# Reading side-chain swaps in an antibody against a DUF3040 protein

The target is a DUF3040 domain-containing protein: MEVSRVSGTDDDPRAAELRRAVARLRRDLAAHPAELPDRAIADDELAALDAMVRTGAPELHRLRRSLLLIAGALGSVSALGPALTGVRVAIDLFGSVPQGRGRE

The starting binder is an antibody Fv: VH: QVQLVQSGAEVKKPGASVKVSCKAFGYTFIDYLTHWVRQAPGQGLEWVGWITPYDGETNYAQKFQGRVTMTRDTSISTAYMELSRLRSDDTAVYYCARTLEGHILFAIWGQGTMVTVSS VL: DIQMTQSPSSVSASVGDRVTIACRASESVGNVLNWYQQRPGKAPQLLIYAASKLQSGVPSRFSGSGSGTDFTLTINSLQPEDFATYYCQQNVKYPLTFGGGTKLEIK

Co-folded model of the target and the binder:
């Protein structure tokens, strides 16, 4: 009986943590009552992050690019700060690659 | 304060099922994965799997695939683990646990639920 | 699966002693290794994460070291509350796996 595995995502605790963090920020953003001028940019980049983690081996440079765009869109919204920090810390897990192994 | 409170001890016969509950207090339940870990008497710790409360997605250790079902009820901040076709070697304390944000480690543990399987 | 092997399986020591517990992974886990303490009848408690970082509230007599496949937990100046079982755990790959445990007993 084979475990349901997708190369680089379902077998990766870092990917599970990033997906959790992204899901939290997406919920907090959706529940935020004020109109945000860059909401659509943030929504698009969060959806791209979620897709990247679920459908492929995420590359650190693409993760950090998405983070830059999300932080630019949401960084001044103090109510979203904790969730945004969660995404940043989760992306940083992908920078901690054991010596002698490929980057993911 | 942050804590996880589990249902009480269970005694079951071989072939039965058991469903253990884990209620979250002091944090937003939907925001964190809930893990399950078991420990047979006098033995070490064994990871059973996790559930994502926000969408109900699960990941089970291969050993339990086909016998374990993890669910949740977000309206009462409660996770469940059901283990079917019980055998005597399923006798163990079953723990739920939560990670810290940005870390893959078990910092918050429930008190454990003893499940005894005997004929 | 990444297998975690602890040694010794048990050790007898006196209050004030220095104790070292080893953990070996069957493949590299980098520094992604946690240590837990479990007192009799209690749930495990996080002690050390990332091989060497102490969890909040953990006394400085505990220290962790190692990377790759070989790790150690050291307890300096053993106290009565330190008589417990210690587990290492890798969180690099599923299934998340624990060492078999090291039981620290009063001599």
């Amino acid at each position: 009986m084979e475990v349901s595995r997708v190369s680089g995502t379902d077998d990766d605790p870092r990917a599970a943590e990033l997906r959790r963090a992204v899901a939290r920020l997406r919920r907090d953003l959706a529940a935020h009552p004020a109109e945000l001028p860059d909401r659509a940019i943030a929504d698009d980049e969060l959806a791209a992050l979620d897709a990247m983690v679920r459908t492929g081996a995420p590359e650190l440079h693409r993760l950090r690019r998405s983070l830059l765009l999300i932080a630019g869109a949401l960084g001044s919204v103090s109510a979203l700060g904790p969730a945004l920090t969660g995404v940043r810390v989760a992306i940083d897990l992908f920078g901690s690659v054991p010596q002698g192994r490929g980057r993911e | 304060q942050v804590q996880l409170v589990q249902s009480g001890a269970e005694v079951k016969k071989p072939g039965a099922s058991v469903k253990v509950s884990c209620k979250a207090f002091g944090y937003t339940f939907i925001d964190y994965l809930t893990h399950w870990v078991r420990q047979a008497p006098g033995q070490g710790l064994e990871w059973v799997g996790w559930i994502t409360p926000y969408d109900g997605e699960t990941n089970y250790a291969q050993k339990f695939q086909g016998r374990v079902t993890m669910t949740r009820d977000t309206s009462i901040s409660t996770a469940y683990m059901e283990l079917s076709r019980l055998r005597s070697d399923d006798t163990a304390v079953y723990y739920c646990a939560r990670t810290l944000e940005g870390h893959i480690l078990f910092a918050i543990w429930g008190q454990g639920t003893m499940v005894t399987v005997s004929s | 699966d990444i297998q975690m092997t602890q040694s010794p399986s048990s050790v007898s020591a006196s209050v004030g002693d220095r104790v070292t517990i080893a953990c070996r992974a069957s493949e590299s886990v980098g520094n992604v290794l946690n240590w837990y303490q479990q007192r009799p009848g209690k749930a495990p408690q996080l002690l050390i994460y990332a091989a060497s970082k102490l969890q909040s509230g953990v006394p400085s007599r505990f220290s962790g070291s190692g990377s790759g496949t070989d790790f150690t937990l050291t307890i300096n100046s053993l106290q009565p509350e330190d008589f417990a079982t210690y587990y290492c755990q890798q969180n690099v790959k599923y299934p998340l796996t624990f060492g078999g445990g090291t039981k620290l007993e009063i001599k």

The site centres on a target helix that presents P13, E17 and a row of arginines, R20, R24 and R27. An acidic loop precedes it, and a second helix carrying V89 and L93 lies nearby.

Binder residues take H: or L: for the heavy or light chain, each numbered sequentially; target residues have no prefix. All structures and binding outcomes here are computed, and none comes from an assay.

## L:K93Y

L:K93, in CDR-L3, only grazes P13. The predicted binding call for tyrosine here is a large loss. The variant cannot be placed reliably on the target, and the faint original contact does not explain why.

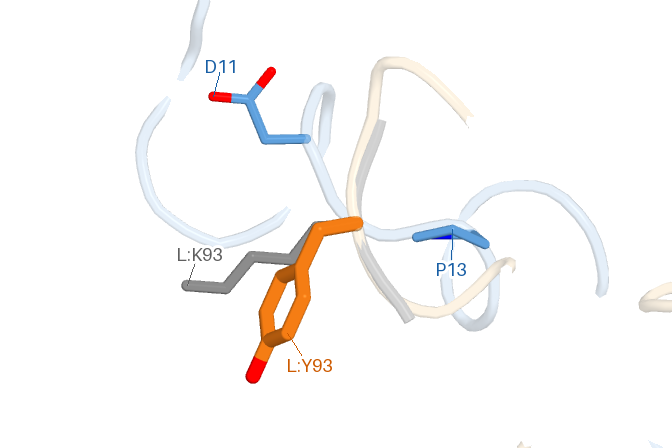
L:K93Y overlaid on the earlier pose near D11 and P13, with the old side chain gray, the new one orange and target residues blue. Only one of the repeated predictions is pictured each time, with dashes for its possible hydrogen bonds; the text counts only contacts that most of the models share.

## H:W50A

H:W50, in CDR-H2, rests against A16. Per the model, alanine probably impairs recognition. It makes no lasting target contact, and H:Y54 leaves R20. A new H:D55 salt bridge to R19 apparently cannot make up for the missing ring.

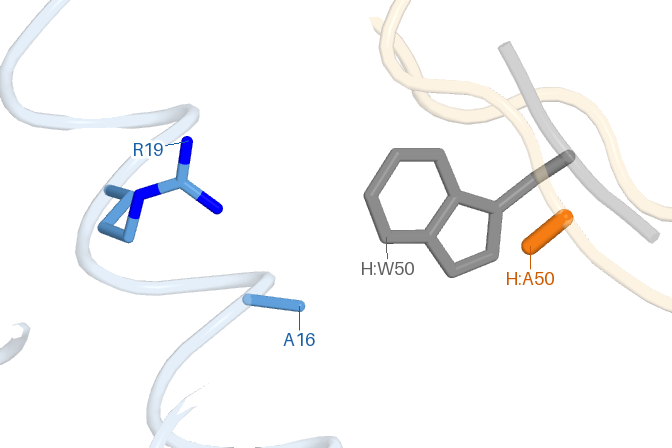
H:W50A with target A16 and R19.

## H:L33D

H:L33, in CDR-H1, lies against R20. The computed outlook for aspartate is likely neutral, so the start remains the current lead. In a shifted pose, H:D33 forms a salt bridge with R20 but also approaches E17. Attraction and repulsion may roughly cancel.

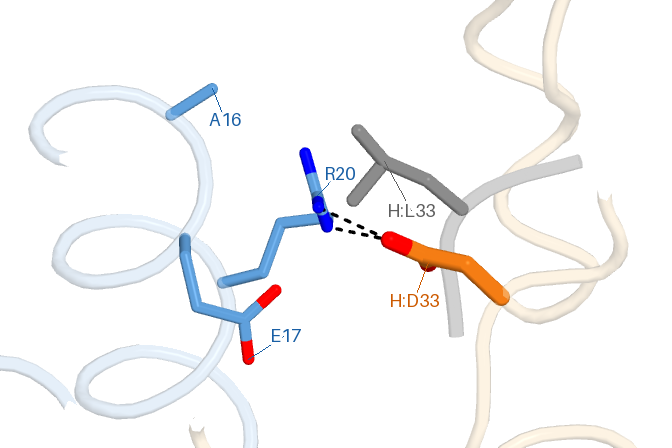
H:L33D with target A16, E17 and R20.

## H:G102V, H:I104M and L:G30V

In CDR-H3, the H:G102 backbone hydrogen-bonds to E17, while H:I104 contacts P13, R14 and L93. L:G30, in CDR-L1, brushes P98. The predicted call for the trio is a large loss, and no dependable pose emerges. Replacing glycines could strain the loops, but no single swap can be blamed.

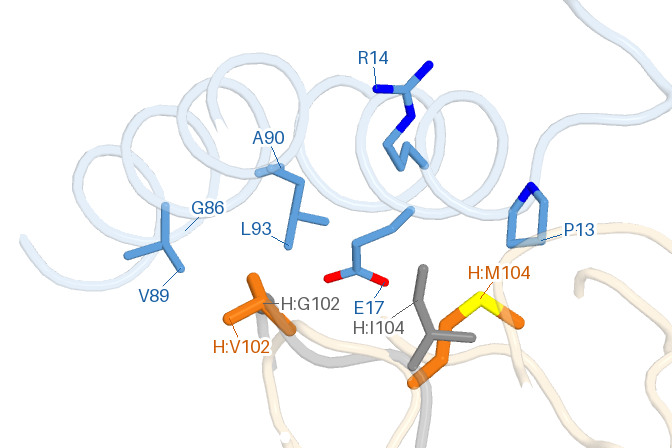
H:G102V and H:I104M overlaid on the earlier pose near P13, R14, E17 and L93.

## H:I30T, H:D31N and H:E101T

In CDR-H1, H:I30 contacts R27 and H:D31 forms salt bridges with R24 and R27. H:E101, in CDR-H3, pairs with R20 and R24. Per the model, these swaps probably impair recognition severely, leaving the pose uncertain. Removing both negative charges opposite the arginines is a plausible cause.

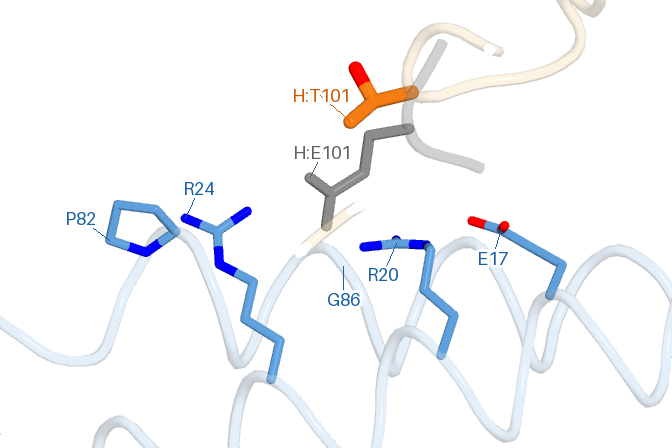
H:E101T overlaid on the earlier pose near E17, R20, R24 and G86.

## L:Y94F

L:Y94, in CDR-L3, lies across D11, D12 and P13. The modelled outlook for phenylalanine is strongly negative. The ring keeps those neighbours and adds A16, but the pose moves, and H:L33 and H:Y54 lose their packing against R20. The hydroxyl may help orient the whole binder.

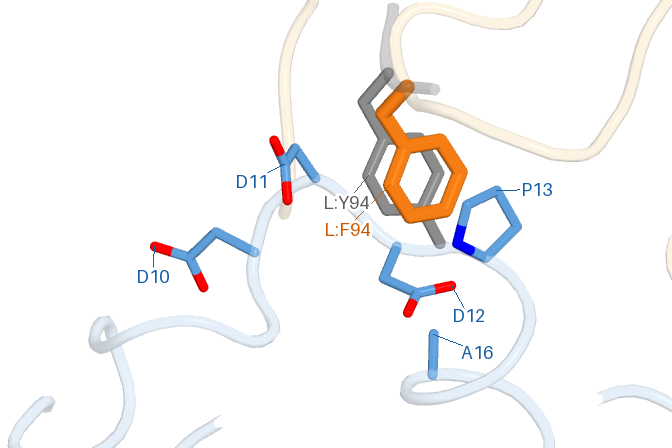
L:Y94F with target D11, D12, P13 and A16.

## H:Y54R

H:Y54, in CDR-H2, sits against R20, A23 and R27. The predicted call for arginine is a large loss. It still touches R27, but the pose shifts and H:I30 loses its hold there. Repulsion between the neighbouring positive charges is the likely reason.

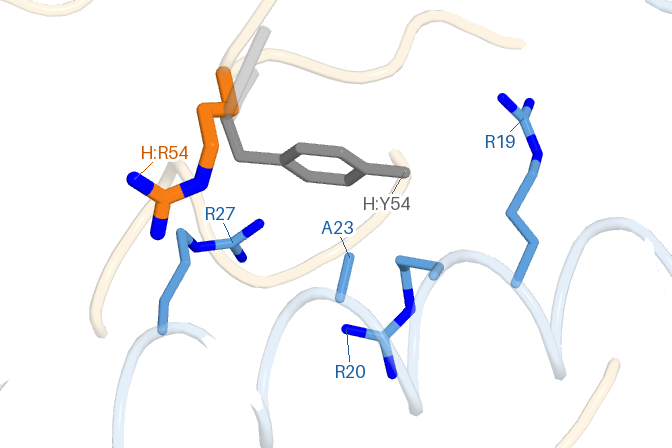
H:Y54R with target R19, R20, A23 and R27.

## H:I30T, H:L105A and L:V92Y

H:I30 leans on R27 and hydrogen-bonds to it through the backbone. H:L105, in CDR-H3, has no persistent target contact, and L:V92, in CDR-L3, skims P13. Per the model, this combination probably enhances recognition, and it becomes the current lead.

H:T30 keeps the backbone bond, while L:Y92 lightly meets D12, P13 and P98. These contacts neither explain the gain nor single out a swap. They come with a useful comparison, though: H:I30T is tolerated here, which suggests the earlier trio containing it suffers from its other swaps.

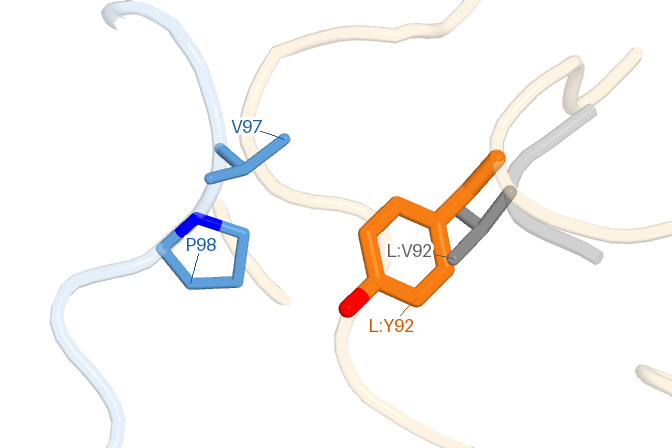
L:V92Y with target V97 and P98.

## L:V32L

L:V32, in CDR-L1, just reaches S96. The computed outlook for leucine is likely positive, making this variant the current lead. L:L32 settles against R14 and S96, and H:E57 gains a salt bridge to R19, although H:I104 leaves R14 and L93. The longer side chain probably fills space that valine leaves open.

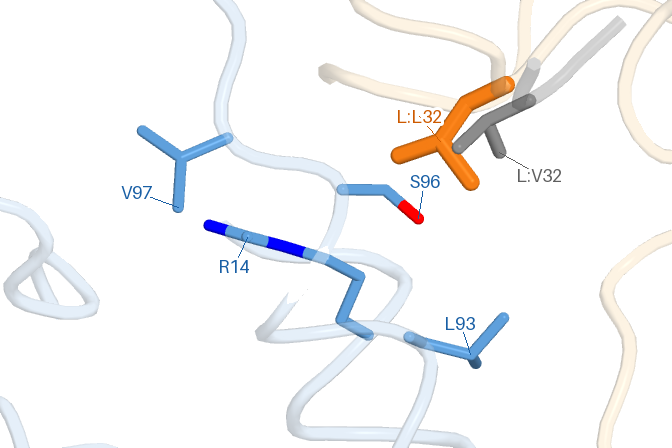
L:V32L with target R14, L93, S96 and V97.

## H:I104P

H:I104 now rests on P13 and E17. The predicted call for proline is no change, so isoleucine stays. Proline contacts L93 instead, and H:H103 moves from V89 to L93. The loop seems to trade one packing arrangement for a comparable one.

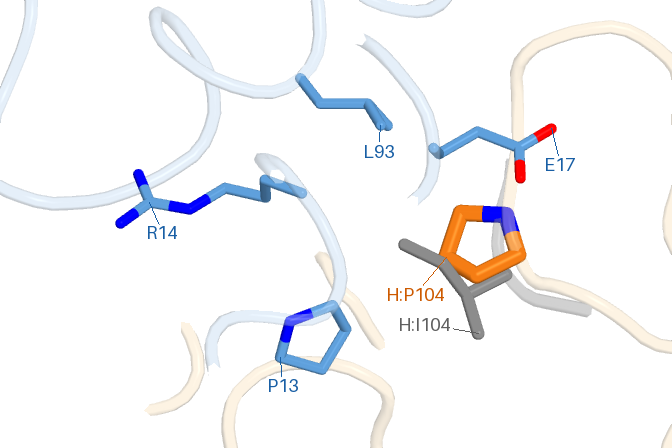
H:I104P with target P13, R14, E17 and L93.

## L:Y94R

In the current lead, L:Y94 spans D10 through P13. Per the model, arginine probably impairs recognition. It forms a salt bridge with D11, but its packing narrows to that residue. Matching the loop's charge appears to be worth less than tyrosine's broad fit.

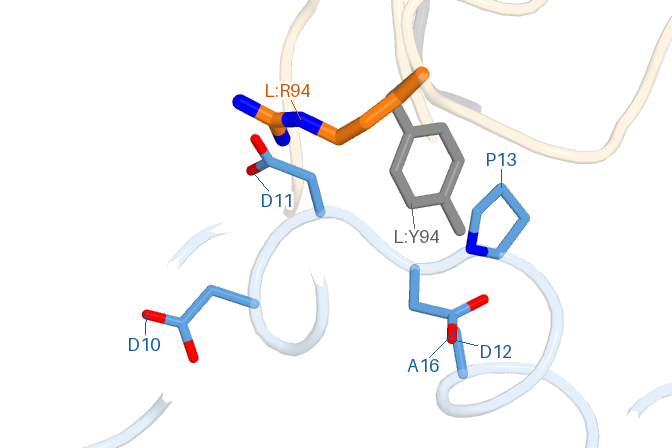
L:Y94R with target D10, D11, D12 and P13.

## H:D31T, H:I104Y and L:S28F

H:D31 pairs with R24 and R27, H:I104 contacts P13 and E17, and L:S28, in CDR-L1, grazes P98. The modelled outlook for these swaps is strongly negative, with no trustworthy pose. Lost charge or added bulk could each contribute, and this variant cannot separate them.

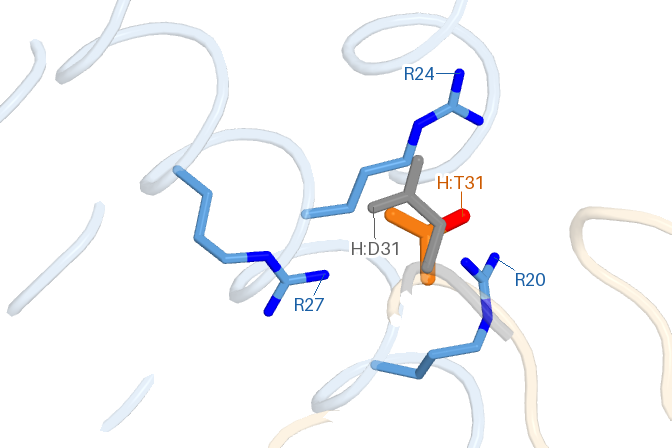
H:D31T overlaid on the earlier pose near R20, R24 and R27.

## H:D31Y

Besides bridging R24 and R27, H:D31 sits near the like-charged D28. The predicted call for tyrosine is a large loss. It keeps the backbone bond to R20, lies against R24 and R27, and hydrogen-bonds to D28, but the salt bridges are gone. Negative charge here seems to matter more than relieving the repulsion from D28.

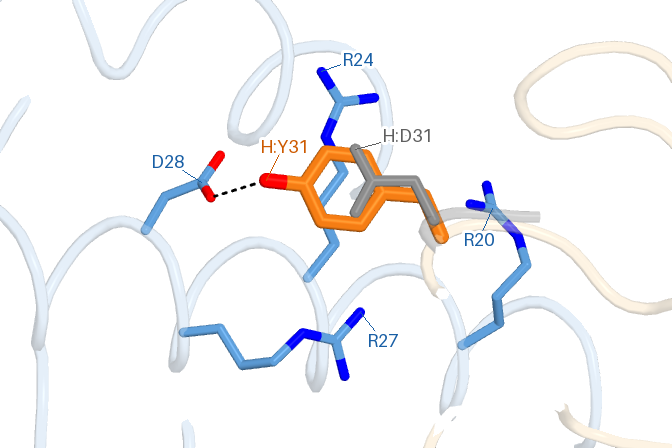
H:D31Y with target R20, R24, R27 and D28.

## H:L33V

H:L33 makes only glancing contact with R20 in the current lead. Per the model, valine probably impairs recognition severely, and no pose is convincing. Since aspartate is tolerated in the starting design, reduced size alone is an unlikely explanation. Valine branches closer to the backbone than either residue and may distort the loop.

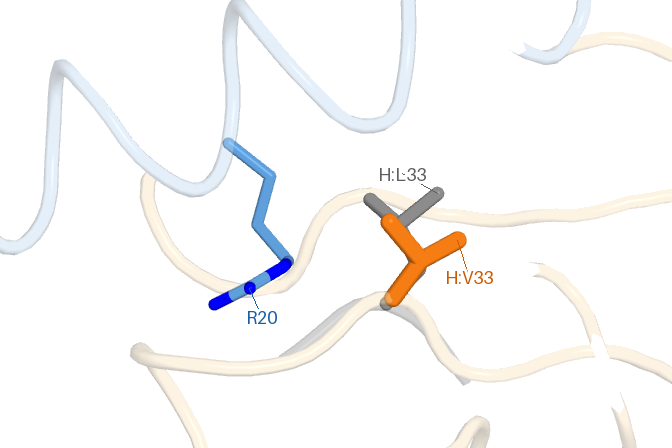
H:L33V overlaid on the earlier pose near R20.

## H:N59Y

H:N59, in CDR-H2, brushes D10. The computed outlook for tyrosine is likely neutral, and asparagine is kept. The ring rests on D11, but extra contact with this polar loop apparently adds little.

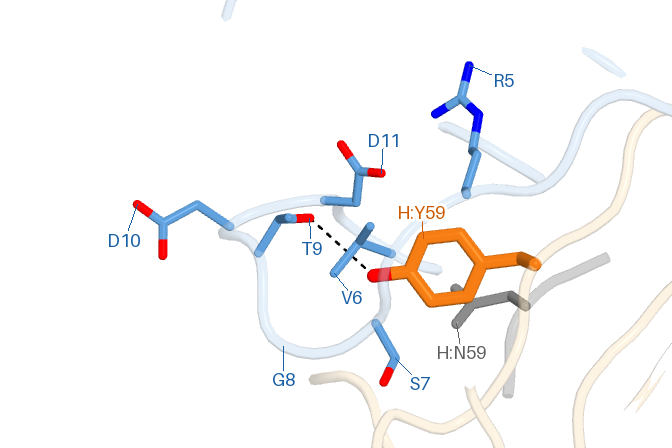
H:N59Y with target residues R5 through D11.

## L:N91V

L:N91, in CDR-L3, lightly touches P13. The predicted call for valine is a gain, and it joins the current lead. Its own contact stays faint, but H:W50 regains A16, and H:I104 moves off E17 and back onto R14 and L93. The benefit is probably indirect, through the seating of neighbouring loops.

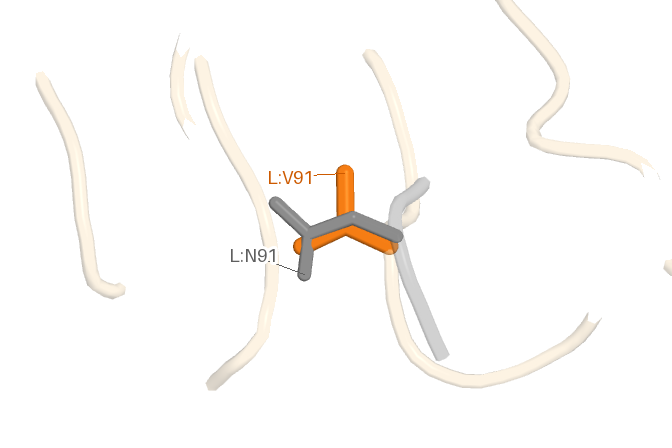
L:N91V, with no target residue near enough to draw.

## H:G102L, L:G30F and L:L32E

The H:G102 backbone bonds to E17, L:G30 skims S96 and V97, and L:L32 lies against R14 and S96. Per the model, these swaps probably impair recognition severely.

In a shifted pose, H:L102 meets V89, L:F30 meets V97 and P98, and L:E32 hydrogen-bonds to S96. Gone are the backbone bond to E17, the leucine's packing on R14 and the H:E101 bridge to R20. These losses likely outweigh the additions, though each swap's share is unknown.

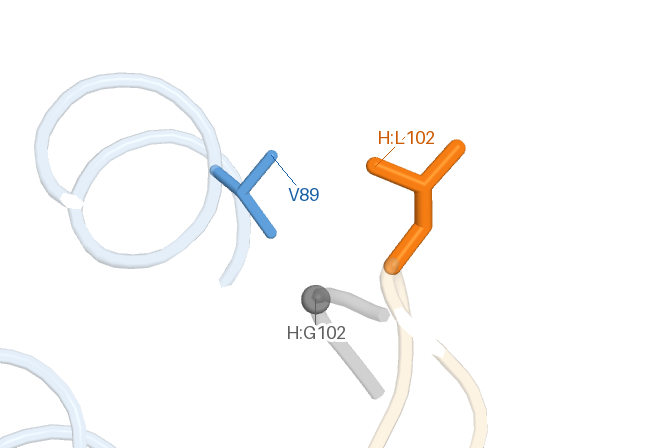
H:G102L near target V89, with the old binder overlaid on the new pose.

## The resulting design

The best design overall carries H:I30T, H:L105A, L:V32L, L:N91V and L:V92Y. It is predicted to bind far better than the start, with a confidently modelled interface.

Its sequence is: VH: QVQLVQSGAEVKKPGASVKVSCKAFGYTFTDYLTHWVRQAPGQGLEWVGWITPYDGETNYAQKFQGRVTMTRDTSISTAYMELSRLRSDDTAVYYCARTLEGHIAFAIWGQGTMVTVSS VL: DIQMTQSPSSVSASVGDRVTIACRASESVGNLLNWYQQRPGKAPQLLIYAASKLQSGVPSRFSGSGSGTDFTLTINSLQPEDFATYYCQQVYKYPLTFGGGTKLEIK

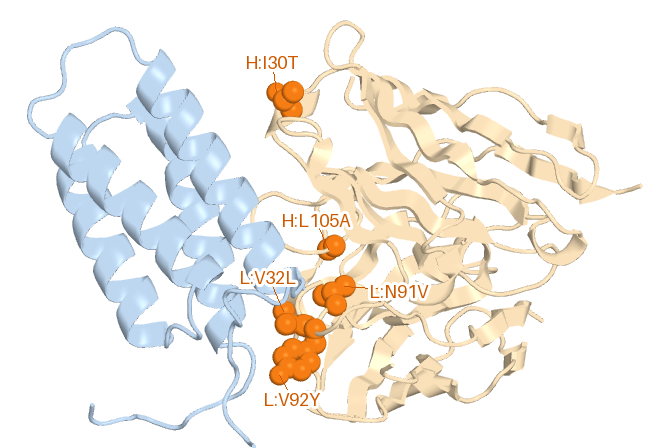
The final complex, with the target pale blue, the binder pale orange and side chains that differ from the start as orange spheres.

## What this target wants from a binder

The predictions favor acids facing R20, R24 and R27. The case is clearest for H:D31; H:E101 also forms salt bridges there but is never swapped alone. Around these charges, they favor aromatic packing: H:W50 on A16, H:Y54 on A23 and R27, and L:Y94, hydroxyl included, across D11 to P13.

Modest hydrophobic side chains suit the rest: leucine at L:32 to reach R14 and S96, valine at L:91, and isoleucine or proline at H:104 near L93. Keeping H:G102 and its backbone bond to E17 looks prudent, though that evidence comes only from combined swaps.

The predictions disfavor positive charge beside R27, removal of the H:31 acid, valine at H:33 and tyrosine at L:93. They also caution against judging a swap by its own contacts, since a new bond can accompany a weaker design, and a residue that hardly meets the target can matter greatly.